# Tuning a nanobody against a Fis family transcriptional regulator

A tryptophan on a β-strand was the landmark of this site, part of a Fis family transcriptional regulator from Gammaproteobacteria. A 122-residue nanobody approached it and the nearby helices mainly through CDR2 and CDR3. All structures and effects here were computed by comparing predicted interfaces, and none was measured.

Target: MKKTDKKHEKAIITALTKVCDQAMETFEGFQWLTHQVDFNDISRSIKVTCVFETRAQVSHFIGSPTGGEKRKEMSRLIQSELKPLGIQLQDSFKQIKFDSEEACLEEHQGKWNHRLGNL

Starting nanobody: DVQLVESGGGLVQPGGSLRLSCAASGFTLNRYLNGWFRQAPGKEREFIGAIFAGSTYTFYAVSEKGRFTISRDNSKNTLYLQMNSLRPEDTAVYYCAAGNSDSRDEDKFEYWGQGTLVTVSS

Here is the predicted structure of the unmutated complex.
């Protein structure tokens, strides 16, 4: 990883930490979030995974009429914190994912590196 | 010269409590994700929980919720793990770690302590 990539990664982490602080207050069941990125093309490759406690919470969050508005609110929050870094998501629907600790535990024995994989 | 040094391990009775410390030198903990891991005999190292860079936000492995609490004292550049209601299954070497990441995967942590042994036994 280049020195400039380390600086960019730290800036991304700082921005997403602000999202995490706000999301905890706003979205029931939210636990943490993480990103993956290819520094050769940040805006196209960045993927943010928002992790909730249960499968049911994720299903409610992305599938219901009221959840659909909350999904848009979370997506807007993430994009607003990344924009000052010059990062504009190309397809926020594909680049912002929602997942759960319950699903990871059942399907990948709680090992997030296996579940998230590589970009 | 970067170093993380855990302390506070030892022998404790089931049901007891213990606080581990992790003192950092050569870098500022608050600029990194700080995590606690443990490794029991014959098992893989496992994630306990973490505290985010520049924040008080913490998150934990599901199995550890409610018993363990992570905190950081930025004035002392020290990370803490408060462990309550200890069980024999908590017997392990406990490691602190830091990394420029928002991932709980151990390969995303650049700096590691040497570990401190916690034994929970009557």
């Amino acid at each position: 990883m280049k020195k400039t990539d380390k600086k960019h990664e730290k800036a991304i982490i700082t921005a997403l930490t602000k999202v995490c602080d706000q999301a905890m207050e706003t979205f029931e069941g939210f636990q943490w979030l993480t990103h993956q990125v290819d520094f050769n093309d940040i805006s196209r490759s960045i993927k943010v995974t928002c992790v909730f406690e249960t499968r049911a919470q994720v299903s409610h969050f992305i599938g219901s009429p009221t959840g659909g508005e909350k999904r848009k609110e979370m997506s807007r929050l993430i994009q607003s914190e990344l924009k000052p870094l010059g990062i504009q998501l190309q397809d926020s629907f594909k680049q912002i994912k929602f997942d759960s600790e319950e699903a990871c535990l059942e399907e990948h024995q709680g090992k997030w590196n296996h579940r998230l994989g590589n970009l | 010269d970067v170093q993380l040094v855990e302390s506070g391990g030892g022998l404790v009775q089931p049901g007891g409590s213990l606080r581990l410390s992790c003192a950092a030198s050569g870098f500022t903990l608050n600029r990194y994700l700080n995590g606690w891991f443990r490794q029991a005999p014959g098992k893989e190292r496992e994630f306990i929980g973490a505290i985010f860079a520049g924040s008080t936000y913490t998150f934990y492995a599901v199995s550890e919720k409610g018993r363990f609490t992570i905190s950081r004292d930025n004035s002392k550049n020290t990370l803490y793990l408060q462990m309550n209601s200890l069980r024999p299954e908590d017997t392990a070497v406990y490691y602190c770690a830091a990394g420029n990441s928002d991932s709980r995967d151990e390969d995303k942590f650049e700096y590691w302590g040497q570990g401190t042994l916690v034994t929970v036994s009557s």

Numbering is sequential along each chain, with no antibody scheme. Each design was made from the best one so far, called the parent.

## 1. Y57E

Y57E in CDR2 was predicted to bind more weakly than the parent. The tyrosine had rested against target C20, M24 and Q31 and hydrogen-bonded to the Q31 backbone. Glutamate gave no reliable pose, perhaps because a charge suited that partly hydrophobic patch poorly.

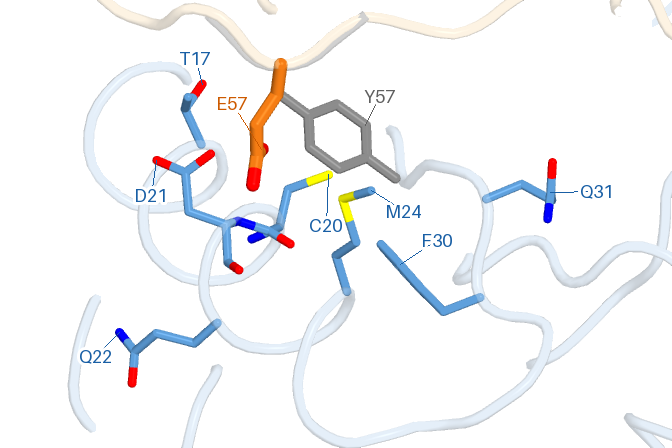
Y57E laid onto the parent's pose near target C20, M24 and Q31, with the old side chain gray, the new one orange and target residues blue. The close-ups each come from a single predicted structure, whose polar contacts are dashed; only those that persist from model to model count as bonds in the text.

## 2. S101F

After S101F in CDR3, the binder was expected to lose affinity. The serine had only grazed target I13, and the phenylalanine variant could not be placed with confidence. The loop may have lacked room for a ring.

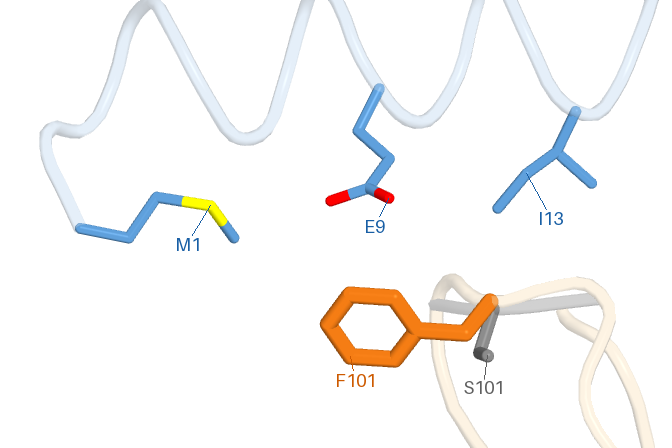
S101F with target M1, E9 and I13.

## 3. F59L and D102T

Against the parent, F59L in CDR2 with D102T in CDR3 was predicted to make a far better binder. Leucine kept the phenylalanine's contact with target W32 and added Q31. The aspartate had touched target I13 and hydrogen-bonded to T34 and H35, whereas threonine sat against L16, T17 and L33 and bonded to the L33 backbone.

Threonine's methyl and hydroxyl plausibly suited that mix of nonpolar side chains and accessible backbone, but this design alone could not separate the two replacements. Both were carried forward.

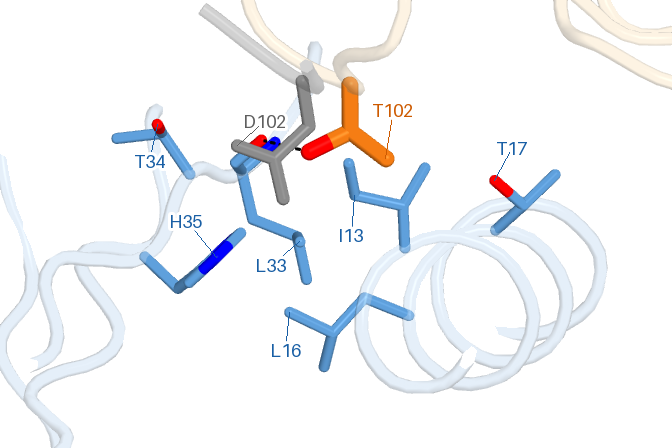
D102T with target I13, L16, T17, L33, T34 and H35.

## 4. S103N

In the calculations, S103N in CDR3 weakened binding greatly. Asparagine kept the serine's contact with target W32 and added a hydrogen bond to T34, but binder T102 lost touch with target L16. The extra bond may have come at the cost of unseating its neighbor.

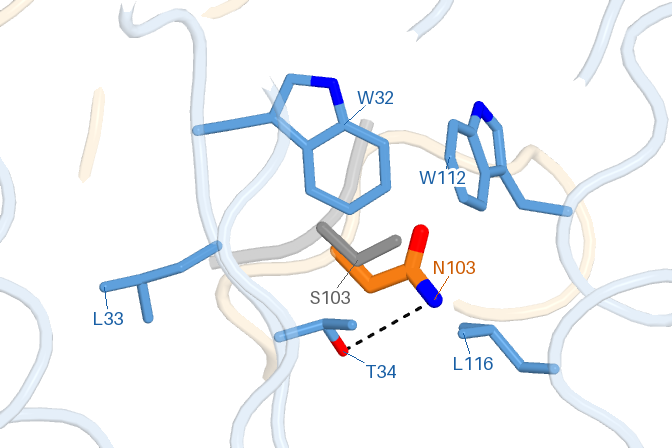
S103N with target W32, L33 and T34.

## 5. Y57V and S101M

For Y57V with S101M, the predicted result was a large loss relative to the parent. The nanobody adopted a different pose. Valine gave up the tyrosine's contacts with target C20, M24 and Q31 and merely brushed E53. Methionine left the serine's spot near target I13 to lie against C20, with a backbone hydrogen bond to L33. Neither replacement could be blamed alone.

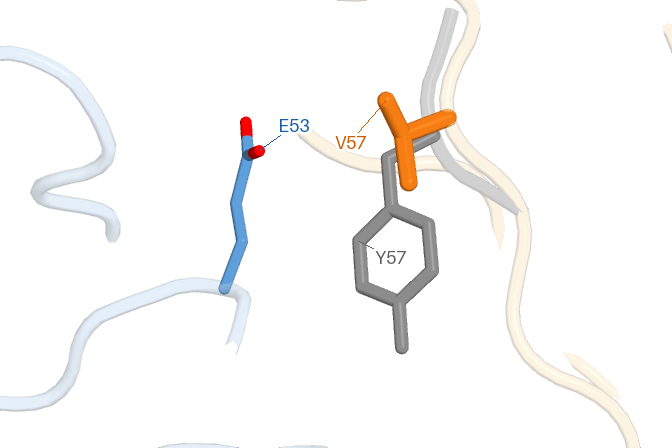
Y57V near target E53, with the old binder laid onto the new pose.

## 6. S101V

The S101V design was modelled as binding far more weakly than the parent. No trustworthy pose emerged, and the serine's faint contact with target I13 hardly explained so large a loss. A β-branched side chain may have disturbed the shape of CDR3.

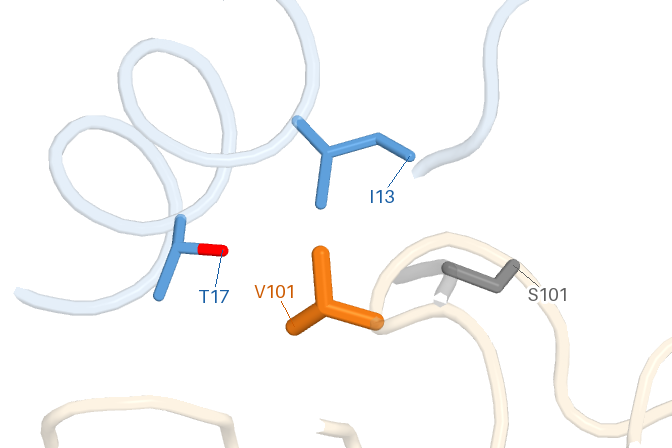
S101V laid onto the parent's pose, with target I13 and T17.

## 7. Y57N

After Y57N, the binder showed a predicted gain in affinity. Asparagine gave up the tyrosine's contact with target C20 and its bond to the Q31 backbone, kept M24, and hydrogen-bonded to both the side chain and backbone of D21. Meanwhile, binder F52 gained target M24 and W32, and binder T102 reached target C20.

A small neutral amide could donate a bond to D21, which glutamate would tend to repel, and probably let its neighbors settle closer. This design became the parent.

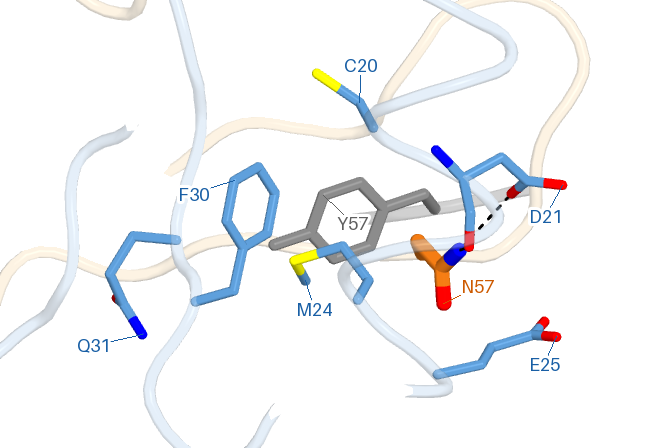
Y57N with target C20, D21, M24 and Q31.

## 8. R104K

Against the parent, R104K in CDR3 was predicted to leave a poorer binder. Lysine preserved the contact with target W32 and the salt bridge to E101, but lost arginine's hydrogen bond to the G110 backbone. Binder F52 also let go of target W32, and binder D107 lost its bond to target N113. Charge alone apparently could not replace the broad guanidinium group and its several donors.

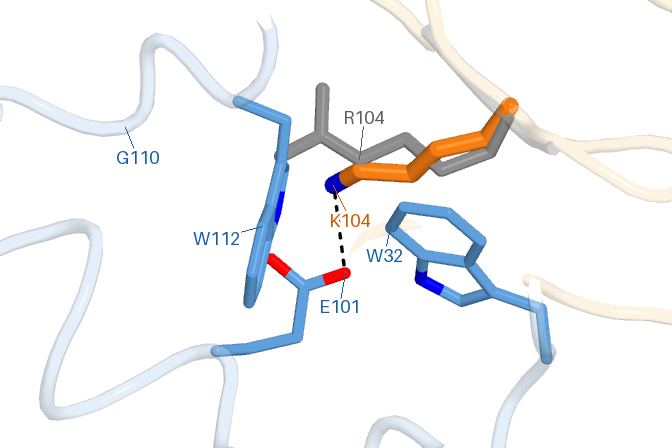
R104K with target W32, E101, G110 and W112.

## 9. S101D

In the computational screen, S101D weakened binding. Aspartate skimmed target I13, as serine had, and also T34, so the contacts offered little explanation. Together with the other replacements here, it suggested that the loop needed something as small as serine.

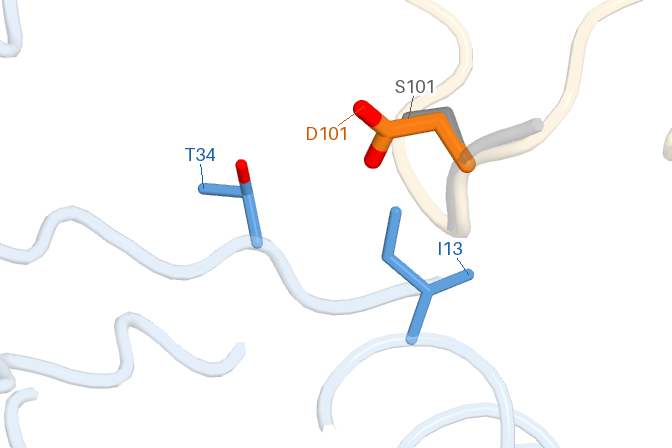
S101D with target I13 and T34.

## 10. L59F

For L59F, which restored the starting residue, the computed result was a gain over the parent. Both side chains lay against target Q31 and W32, but an aromatic ring probably matched the tryptophan better. The replacement was kept. It also pointed to D102T as the source of the gain in design 3, although position 57 had changed in between.

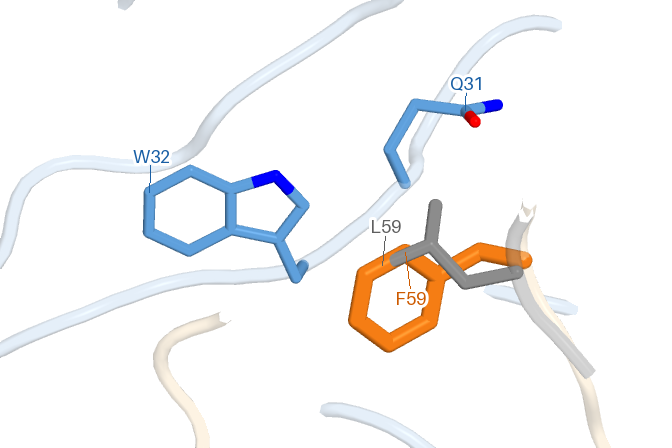
L59F with target Q31 and W32.

## 11. S103H

The S103H design was predicted to bind more weakly than the parent. Where serine had touched only target W32, histidine also reached T34 and W112, and binder D105 gained a bond to the target's W112 backbone. However, binder F52 lost target M24 and binder T102 lost target L16. That helix packing seemed to be worth more than the added contacts.

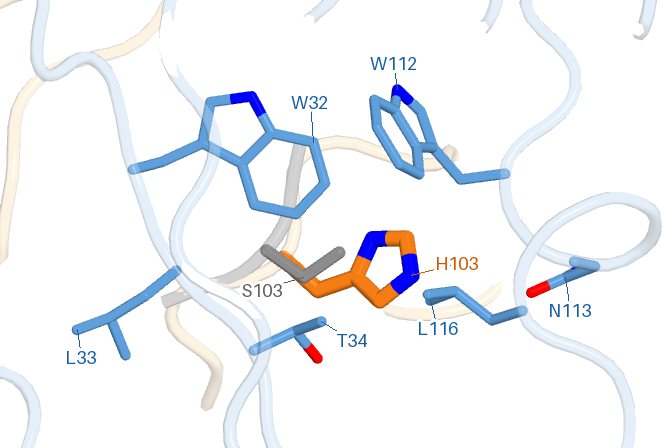
S103H with target W32, T34 and W112.

## 12. F52Y

After F52Y in CDR2, affinity was expected to fall. Tyrosine stayed on target C20 and M24 and formed a hydrogen bond to the Q31 backbone, but lost the phenylalanine's contact with W32. Satisfying the hydroxyl may have drawn the ring out of its best hydrophobic fit.

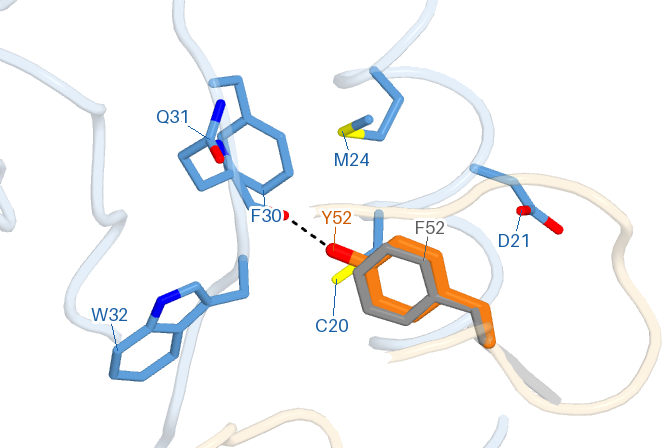
F52Y with target C20, M24, Q31 and W32.

## 13. S103I

Compared with the parent, S103I was predicted to make a far poorer binder. Isoleucine traded the serine's contact with target W32 for L116. Other CDR3 residues picked up target K10, W112 and N113, while binder F52, V62 and T102 lost target M24, E53 and L16, respectively. All three replacements at 103 thus pulled T102 off L16, suggesting that larger side chains shifted the loop.

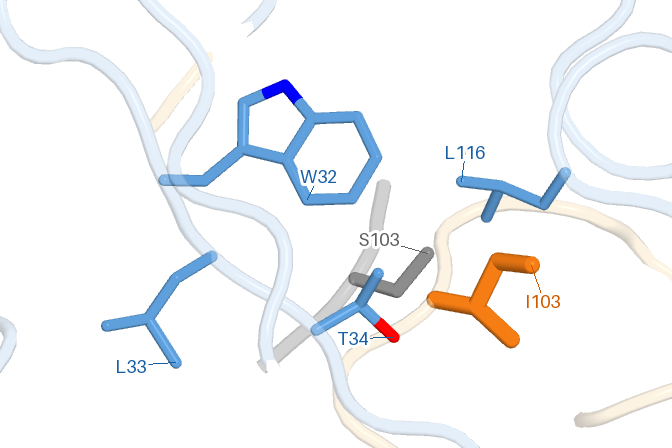
S103I with target W32, T34 and L116.

## 14. T58M

In the calculations, T58M in CDR2 left binding about unchanged. Threonine and methionine alike scarcely reached target M24, so the longer side chain apparently found nothing to grip. The parent was retained.

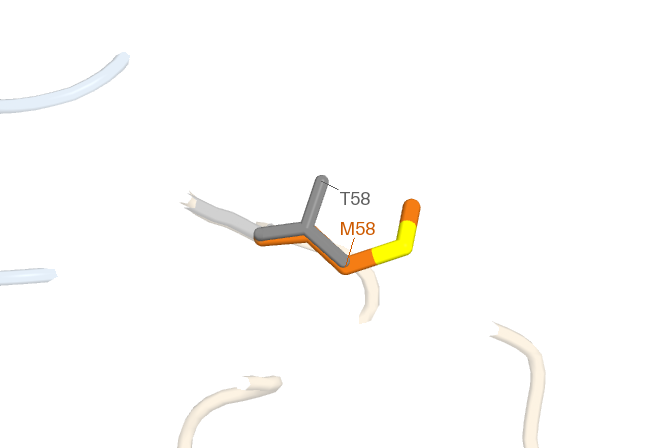
T58M, with no target residue close enough to be drawn.

## 15. D107L

For D107L in CDR3, the predicted result was rough parity with the parent. The aspartate's hydrogen bond to target N113 gave way to leucine packing against the same residue. This looked like an even trade, and it was not carried forward.

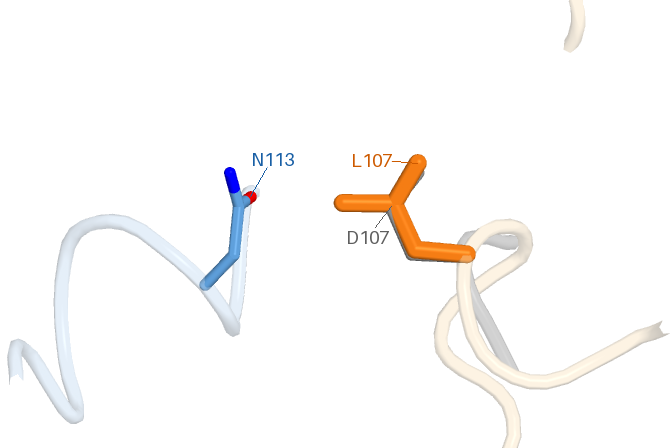
D107L with target N113.

## 16. D107E

The D107E design was modelled as binding about as strongly as the parent. Glutamate kept the charge but leaned on target N113 without the hydrogen bond, again implying that this bond contributed little. The aspartate stayed.

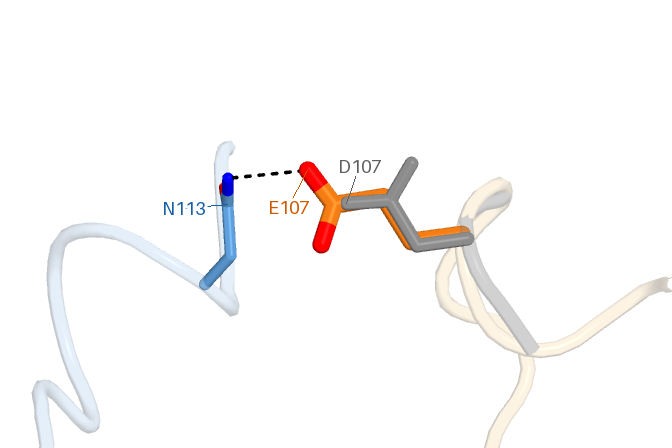
D107E with target N113.

## 17. N100D

After N100D in CDR3, predicted affinity remained about level with the parent's. Aspartate kept the asparagine's contact with target I13 and added a salt bridge to K10. The cost of taking water away from the charges may have cancelled their attraction, and the replacement was not kept.

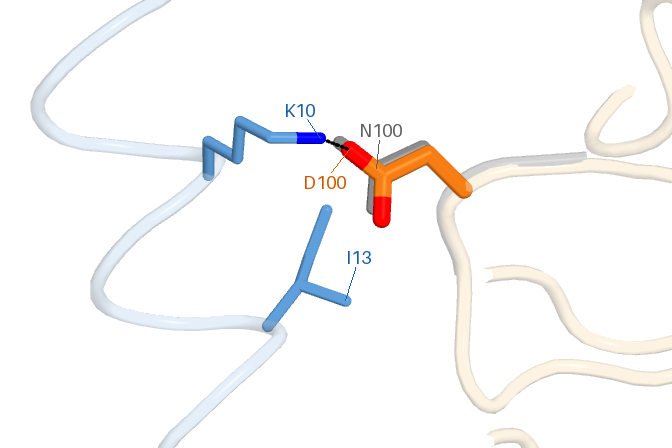
N100D with target K10 and I13.

## The best design and what the target favored

Design 10 ranked best overall and was predicted to bind far better than the start, with a confidently modelled interface. Its net replacements were Y57N and D102T.

Final nanobody: DVQLVESGGGLVQPGGSLRLSCAASGFTLNRYLNGWFRQAPGKEREFIGAIFAGSTNTFYAVSEKGRFTISRDNSKNTLYLQMNSLRPEDTAVYYCAAGNSTSRDEDKFEYWGQGTLVTVSS

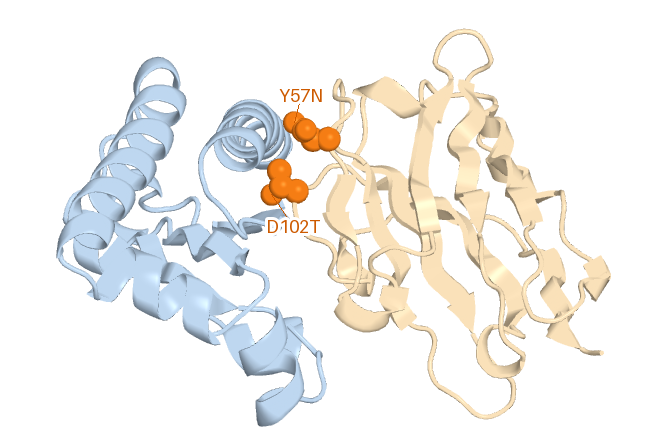
The final complex, with the target pale blue, the binder pale orange and the side chains that differ from the start as orange spheres.

In CDR2, the predictions favored phenylalanines at 52 and 59 against target W32, with F52 also covering C20 and M24. They preferred a small neutral amide at 57, which joined binder S55 in bonding to target D21. In CDR3, they favored threonine at 102, nestled among target L16, T17, C20 and L33, and arginine at 104, spanning target W32, E101 and G110. Binder framework residues E44 and K65 formed salt bridges with target K111 and E53, though neither was varied.

The predictions argued against enlarging the binder's serines at 101 and 103, adding a hydroxyl at 52, placing an acid at 57 or substituting lysine at 104. Positions 58, 100 and 107 tolerated what was tried. Overall, they favored preserving the close fit around target W32 and the helix from L16 to M24 over adding hydrogen bonds that disturbed it.